Q: The target is Protein fraH from Cyanophyceae: MEMPQGLEIIHIGKPNEQIPPDLDVSGLPDADVVSRIHADIRNEAGIFYIEDVGSSNGTYINYNALSPGNRHRLRPGDRISLGKGDLVTFIFQLS

The starting nanobody, numbered sequentially: QVQLQESGGGLVQPGGSLRLSCAASGTAFFMPRMGWYRQAPGKERELVASILGGILLIYAESVEGRFTISRDNVKNTLYLQMNSLKPEDTAMYYCRDNYTDSWGQGTQVTVSS

Predicted structure:
């Protein structure tokens, strides 16, 4: 099988009936702070953006809250936290 | 159903390196949402690294710059190259396929002087 072409939107969250997540955190003990439909990473012409799509506990980029409706242009090395605290935190990189 | 088998763990001194492998079987198709998790004694399980769609990589902050996730699509094998190992990296390491929620049995990594 060929590599998937053009993941335009990468969904972050937990399993649900509407939008299956591409980054699924349900296997983690702290997943309670993460919404089922939490955040999206969107690829627009090779530029990646992250947007909080209605999470209950917010999304934080490099320790700053990402306001609902706003997008942040991701750079390799950016720190992404889902919900408060540093319970579910990742570093964005490109292969 | 996907079966996952980890290998490559062992005992290593601080500063050393290991390469973990996760062989995937039970299907003949590409699995774009896989990752490595670990659980140390007395600690909760944590995500170490994930690969999404073959190009987007996510790392736990504690391992970024030291660990590298990669995949061989021909062999259906996920890798975790672990460099500059520290005692705090001691844990059972698990491979996970996110779509089927399948886990391997784990491979032990022990870093001690």
């Amino acid at each position: 099988m060929e590599m998937p072409q053009g993941l335009e939107i990468i969904h972050i969250g937990k399993p649900n009936e509407q939008i299956p997540p591409d980054l699924d955190v349900s296997g983690l003990p702290d997943a309670d702070v993460v919404s089922r439909i939490h955040a999206d990473i969107r690829n627009e012409a090779g530029i990646f953006y992250i947007e909080d799509v209605g999470s209950s506990n917010g999304t934080y980029i490099n320790y700053n809250a990402l306001s609902p409706g706003n997008r942040h242009r991701l750079r390799p090395g950016d720190r992404i936290s889902l919900g408060k605290g540093d319970l579910v935190t990742f570093i964005f990189q490109l292969s | 159903q996907v079966q996952l088998q980890e290998s490559g763990g062992g005992l290593v001194q601080p500063g050393g390196s290991l390469r973990l492998s996760c062989a995937a079987s039970g299907t003949a198709f590409f699995m774009p949402r896989m990752g490595w998790y670990r659980q140390a004694p007395g600690k909760e399980r944590e995500l170490v690294a994930s690969i999404l769609g073959g190009i987007l990589l996510i790392y736990a902050e504690s391992v970024e710059g030291r660990f590298t996730i990669s995949r061989d699509n021909v062999k259906n094998t996920l890798y975790l190259q672990m460099n500059s190992l520290k005692p705090e990296d001691t844990a059972m390491y698990y491979c996970r396929d996110n779509y089927t929620d399948s886990w391997g049995q784990g491979t032990q990594v022990t870093v001690s002087s």

A: The structures and binding effects are computed, not measured, so they may be mistaken.

Q: How does a candidate with p.Leu52Asn, p.Gly54Trp, p.Leu57Thr and p.Tyr59Met in the binder fare?

A: It comes out far behind the start in the prediction, with no reliable placement. In the starting CDR2, Leu52 touches target Ile10, while Leu57 and Tyr59 form backbone hydrogen bonds with target strand residues Gln93 and Ile91. Any of the substitutions might disturb this arrangement.

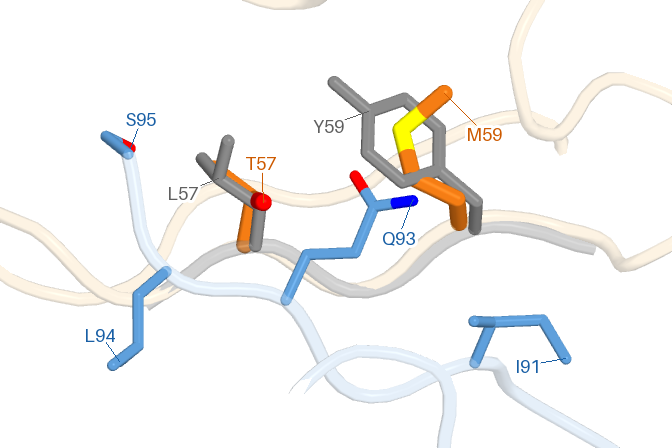
Binder p.Leu57Thr and p.Tyr59Met near target Ile91 and Gln93, with old side chains gray, new ones orange and target residues blue. Here and below, any dashes link polar atoms that lie close in one sampled model; the text goes by what most predictions agree on, which may be fewer bonds.

Q: What about p.Pro32Val, p.Tyr59Asp and p.Asn98His?

A: The prediction puts this candidate behind, its position uncertain. Binder Pro32 and Asn98 had little contact to lose. Aspartate is a poor strand former and might unsettle the pairing with target Ile91, though its effect is not isolated.

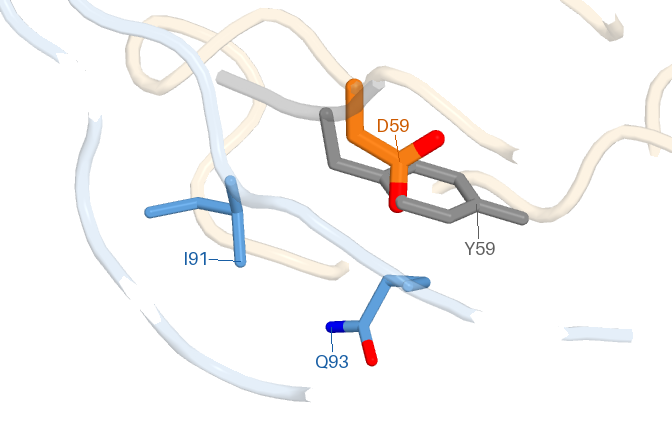
Binder p.Tyr59Asp beside target Ile91 and Gln93.

Q: And p.Leu52Ser alone?

A: It comes out behind in the prediction, without a dependable pose. Small, polar serine probably cannot replace leucine's hydrophobic contact with target Ile10.

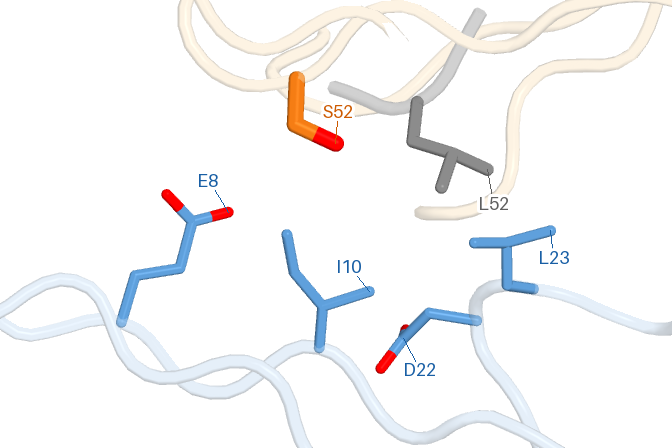
Binder p.Leu52Ser near target Ile10, Asp22 and Leu23.

Q: What happens with p.Leu52Pro, p.Leu56Lys, p.Tyr59Asn and p.Arg96Trp?

A: This candidate falls behind in the prediction and finds no clear pose. Binder Leu56 sat among target Ile10, Ile41, Phe48 and Phe92, an unlikely home for lysine's charge. Tryptophan also cannot reproduce binder Arg96's salt bridge with target Asp24. Either could contribute, as could the other substitutions.

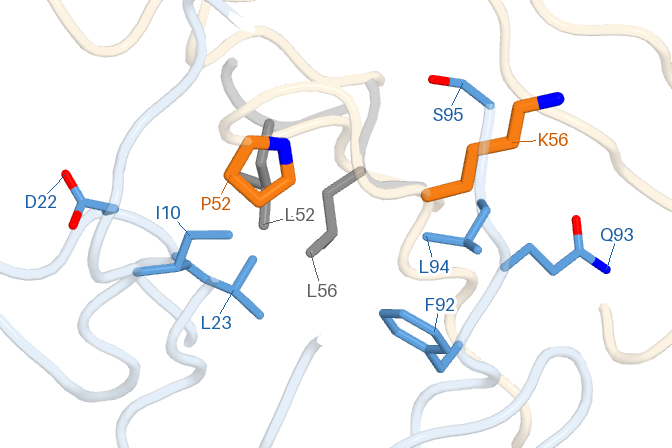
Binder p.Leu56Lys and p.Leu52Pro near target Ile10, Leu23 and Phe92.

Q: How do p.Arg33Lys, p.Leu52Phe and p.Ile58Leu compare?

A: They come out about level in the prediction, in a different pose, and are not kept. Binder Phe52 reaches beyond target Ile10 to Asp22 and Leu23, but Lys33 loses arginine's salt bridge with target Asp22. Binder Leu58 keeps target Phe90 and trades Leu23 and Phe92 for Leu28. Gains and losses may cancel.

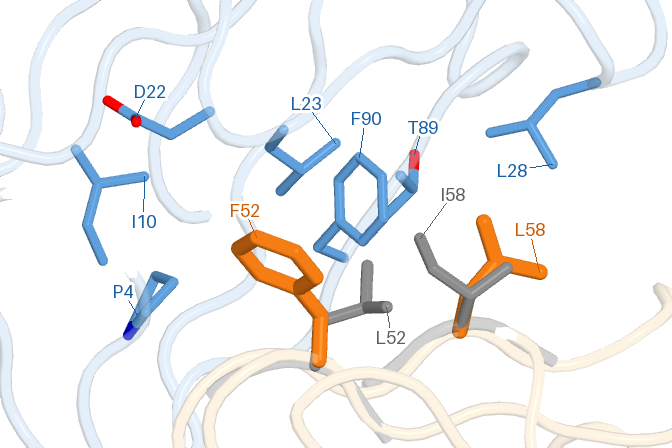
Binder p.Ile58Leu and p.Leu52Phe near target Ile10, Leu28 and Phe90, with the old binder laid onto the new pose.

Q: Suppose p.Leu52Phe comes with p.Leu57Met and p.Tyr59Gly?

A: That candidate comes out behind in the prediction, with no trustworthy placement. Flexible glycine may loosen the binder strand that pairs with target Ile91 and Gln93, but the substitutions cannot be separated.

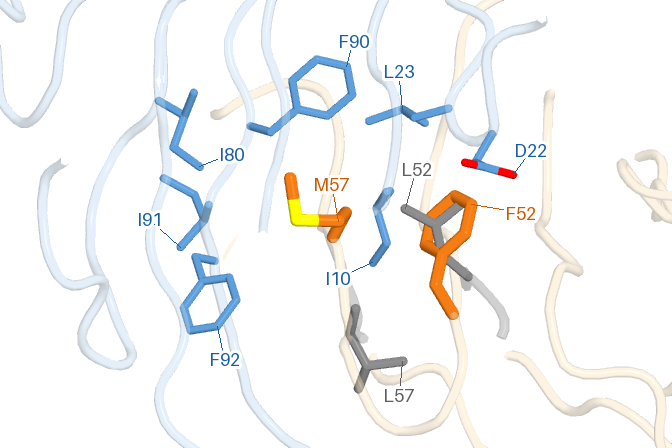
Binder p.Leu57Met and p.Leu52Phe with target Ile10, Leu23 and Phe92.

Q: What do p.Leu52Lys, p.Gly54Ile and p.Leu56Trp do?

A: They land far behind in the prediction, and the pose is unresolved. Both binder leucines touched target Ile10. A charge at one position and a bulky ring at the other may suit that hydrophobic patch poorly.

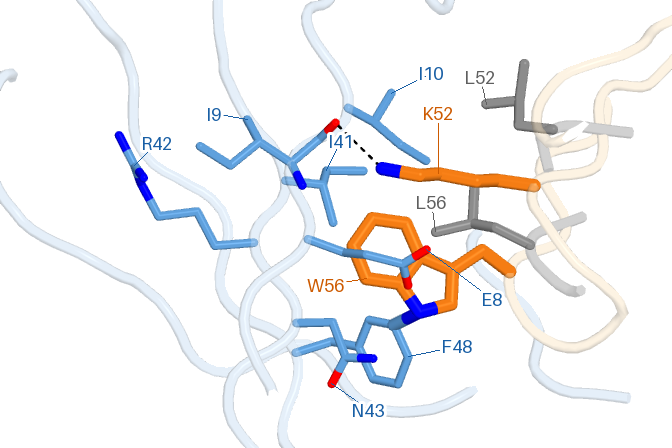
Binder p.Leu56Trp and p.Leu52Lys near target Ile10, Ile41 and Phe48.

Q: And p.Arg33Glu, p.Leu52Asp and p.Ile55Leu?

A: Here the candidate comes out far behind in the prediction, lacking a credible pose. Binder Arg33 paired with target Asp22, which glutamate would probably repel, and Asp52 brings charge to a hydrophobic contact.

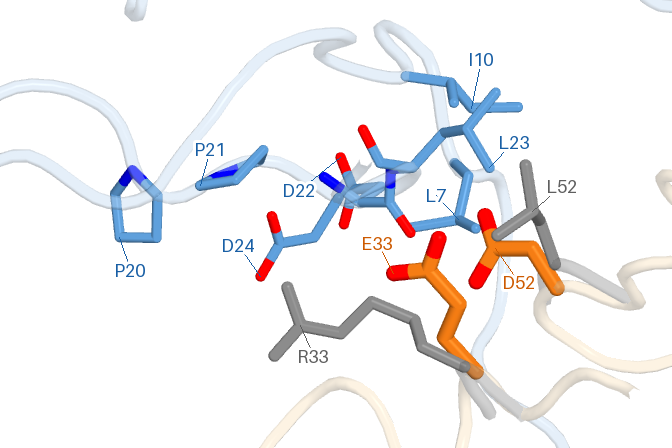
Binder p.Arg33Glu and p.Leu52Asp near target Ile10 and Asp22, with the variant laid onto the earlier pose.

Q: What does p.Ile55Asn do by itself?

A: It comes out far ahead in the prediction and becomes the best design so far. Binder Ile55 lay against target Phe48 and made a backbone hydrogen bond with Ser95. Asparagine keeps that bond, leaves Phe48 and settles against Ser95. A polar side chain may better suit this end of the target chain, though the contacts hardly explain so large a gain.

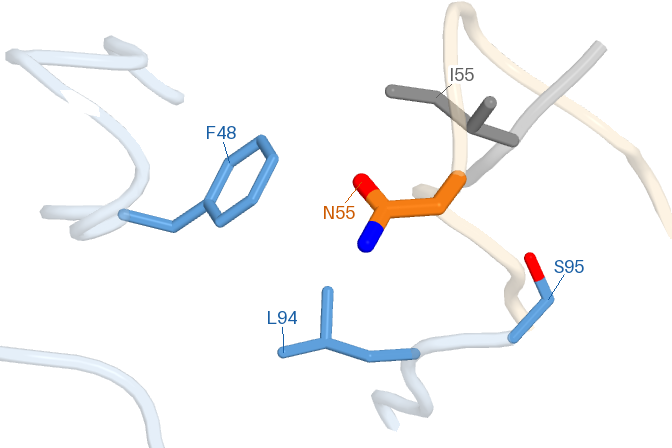
Binder p.Ile55Asn beside target Phe48, Leu94 and Ser95.

Q: On that background, what about p.Leu52Phe, p.Leu57Thr, p.Ile58Arg and p.Asn98Leu?

A: The prediction leaves them far behind the best design so far, with no convincing placement. Binder Ile58 rested on target Leu23 and Phe90, so a charge in hydrophobic surroundings is one plausible cause.

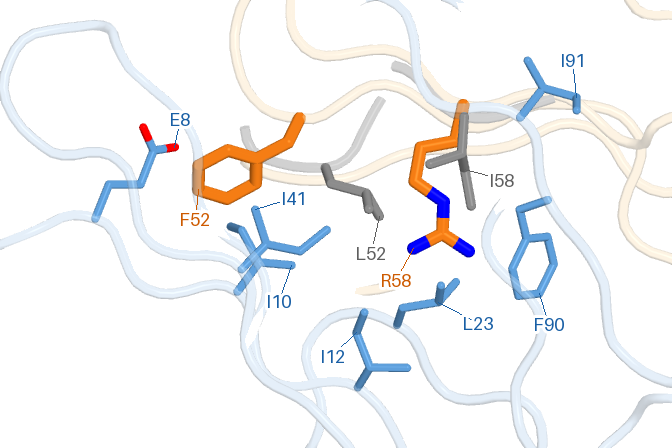
Binder p.Leu52Phe and p.Ile58Arg near target Ile10, Leu23 and Phe90, with the variant laid onto the earlier pose.

Q: Does p.Pro32Asp make a difference?

A: It comes out roughly even in the prediction and is not kept. Neither side chain holds a lasting target contact, although neighboring binder Arg33 now touches target Leu7.

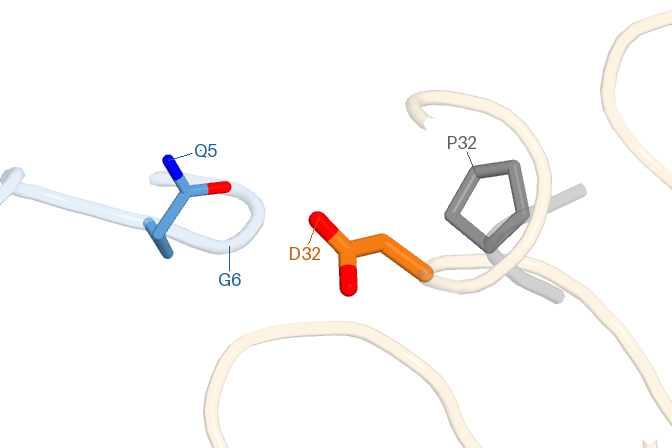
Binder p.Pro32Asp with target Gln5 and Gly6.

Q: What if p.Pro32Asp joins p.Leu52Phe, p.Leu56Met and p.Ile58Leu?

A: This candidate comes out ahead in the prediction, and all four are carried forward. Binder Phe52 adds target Leu7 and Asp22 to Ile10 and Leu23. Binder Met56 adds target Ile10 to Ile41, Phe48 and Phe92, while Leu58 keeps target Phe90 and exchanges Leu23 for Phe92. Binder Asp32 only grazes target Leu7. Fuller hydrophobic packing may explain the gain, but no single substitution can claim it.

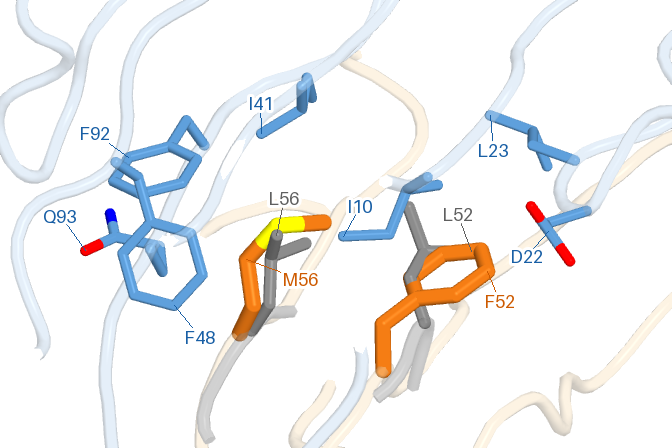
Binder p.Leu56Met and p.Leu52Phe among target Ile10, Leu23, Phe48 and Phe92.

Q: How about adding p.Ala28Gly, p.Gly54Lys and p.Asn98Tyr?

A: Together they come out ahead in the prediction, giving a new best design so far. In CDR3, Asn98 hydrogen-bonded to the backbone of target Asp22; tyrosine instead lies against Asp22 and Leu23. Binder position 28 stays out of steady contact, and 54 still just brushes target Ser95. The ring's broader surface is a plausible contributor, though not isolated.

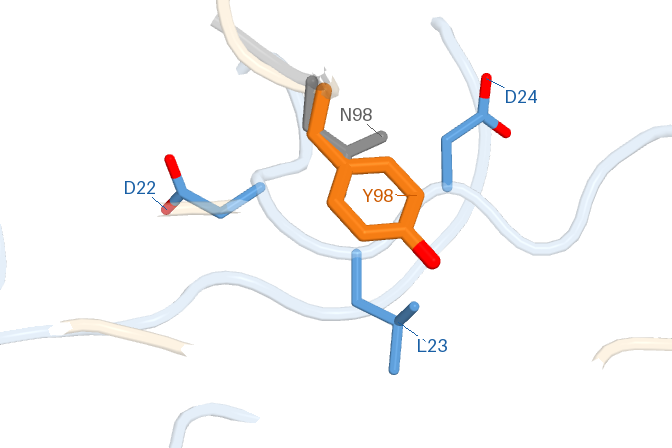
Binder p.Asn98Tyr beside target Asp22, Leu23 and Asp24.

Q: What comes of p.Arg33Phe, p.Leu57Tyr and p.Arg96Val?

A: They come out far behind in the prediction. Binder Phe33 touches target Met3, Pro4 and Leu7 but loses the salt bridge with Asp22. Binder Val96 loses both the salt bridge and the hydrogen bond to target Asp24. Since Tyr57 preserves leucine's contacts, removing the arginines from this acidic loop is the likelier cause.

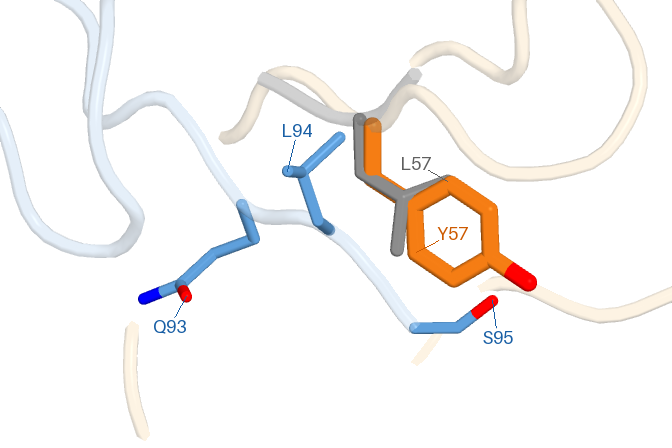
Binder p.Leu57Tyr along target Gln93, Leu94 and Ser95.

Q: And p.Phe52Leu, p.Leu57Thr, p.Leu58Tyr and p.Tyr98Val?

A: In the prediction this candidate comes out far behind, with no settled pose. It removes both binder rings that covered target Asp22 and Leu23, and tyrosine at 58 may crowd target Phe90 and Phe92. The individual costs are unknown.

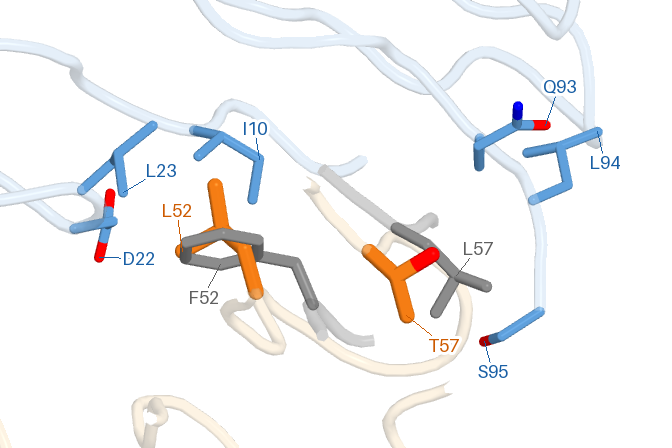
Binder p.Leu57Thr and p.Phe52Leu near target Ile10, Leu23 and Gln93.

Q: What is the effect of p.Tyr59Ile alone?

A: The prediction is about unchanged, so tyrosine stays. Isoleucine loses the contact with target Gln93 but keeps the backbone hydrogen bond to Ile91, suggesting that the backbone matters more than the ring.

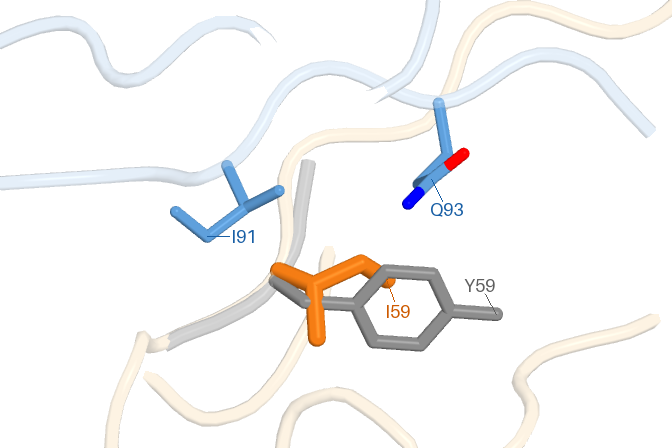
Binder p.Tyr59Ile beside target Ile91 and Gln93.

Q: And p.Phe30Arg?

A: It comes out about level in the prediction and is not adopted. Binder Phe30 touches target Pro4, whereas arginine has no steady partner, so that contact appears dispensable.

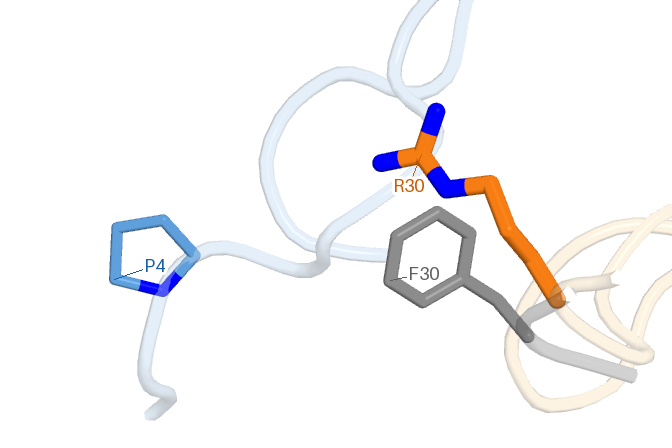
Binder p.Phe30Arg near target Pro4.

Q: How does p.Tyr59Met fare alone?

A: It roughly ties the best design so far in the prediction, and is not kept. Like isoleucine, methionine holds the backbone bond to target Ile91 and gives up Gln93. New contacts elsewhere, from binder Arg45 to target Gly27 and binder Tyr98 to target Asp24, bring no evident gain.

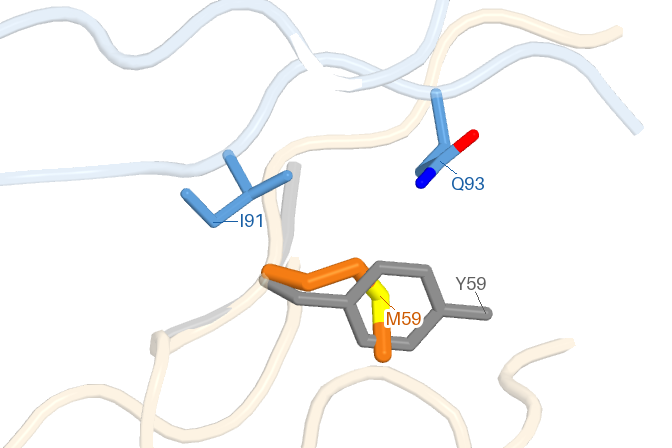
Binder p.Tyr59Met beside target Ile91 and Gln93.

Q: Which design is best overall?

A: The one carrying p.Ala28Gly, p.Pro32Asp, p.Leu52Phe, p.Gly54Lys, p.Ile55Asn, p.Leu56Met, p.Ile58Leu and p.Asn98Tyr. It comes out far ahead of the start in the prediction, with a confidently modelled interface.

Its sequence is: QVQLQESGGGLVQPGGSLRLSCAASGTGFFMDRMGWYRQAPGKERELVASIFGKNMLLYAESVEGRFTISRDNVKNTLYLQMNSLKPEDTAMYYCRDYYTDSWGQGTQVTVSS

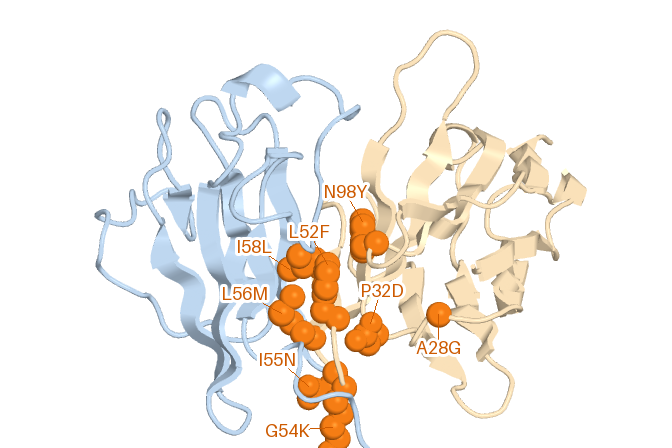
The whole final complex, with the target pale blue, the binder pale orange and side chains that differ from the start as orange spheres.

Q: What does this target want from a binder?

A: The predictions favor a CDR2 whose backbone pairs, at binder positions 55, 57 and 59, with target Ser95, Gln93 and Ile91. Asparagine at 55 is the clearest single gain, while 59 accepts tyrosine, isoleucine or methionine.

They also favor hydrophobic side chains at binder 52, 56 and 58, best seen as phenylalanine, methionine and leucine together, covering target Ile10, Leu23, Ile41, Phe48, Phe90 and Phe92. At the target's acidic loop, the favored design keeps binder Arg33 and Arg96 opposite Asp22 and Asp24, with Tyr98 alongside. Its framework adds Tyr37 and Leu47 against target Leu28, and a salt bridge from Glu61 to target Arg79.

The predictions argue against serine at binder 52. Less directly, because those substitutions came in groups, they discourage charges at 52, 56 or 58 and the loss of the two arginines.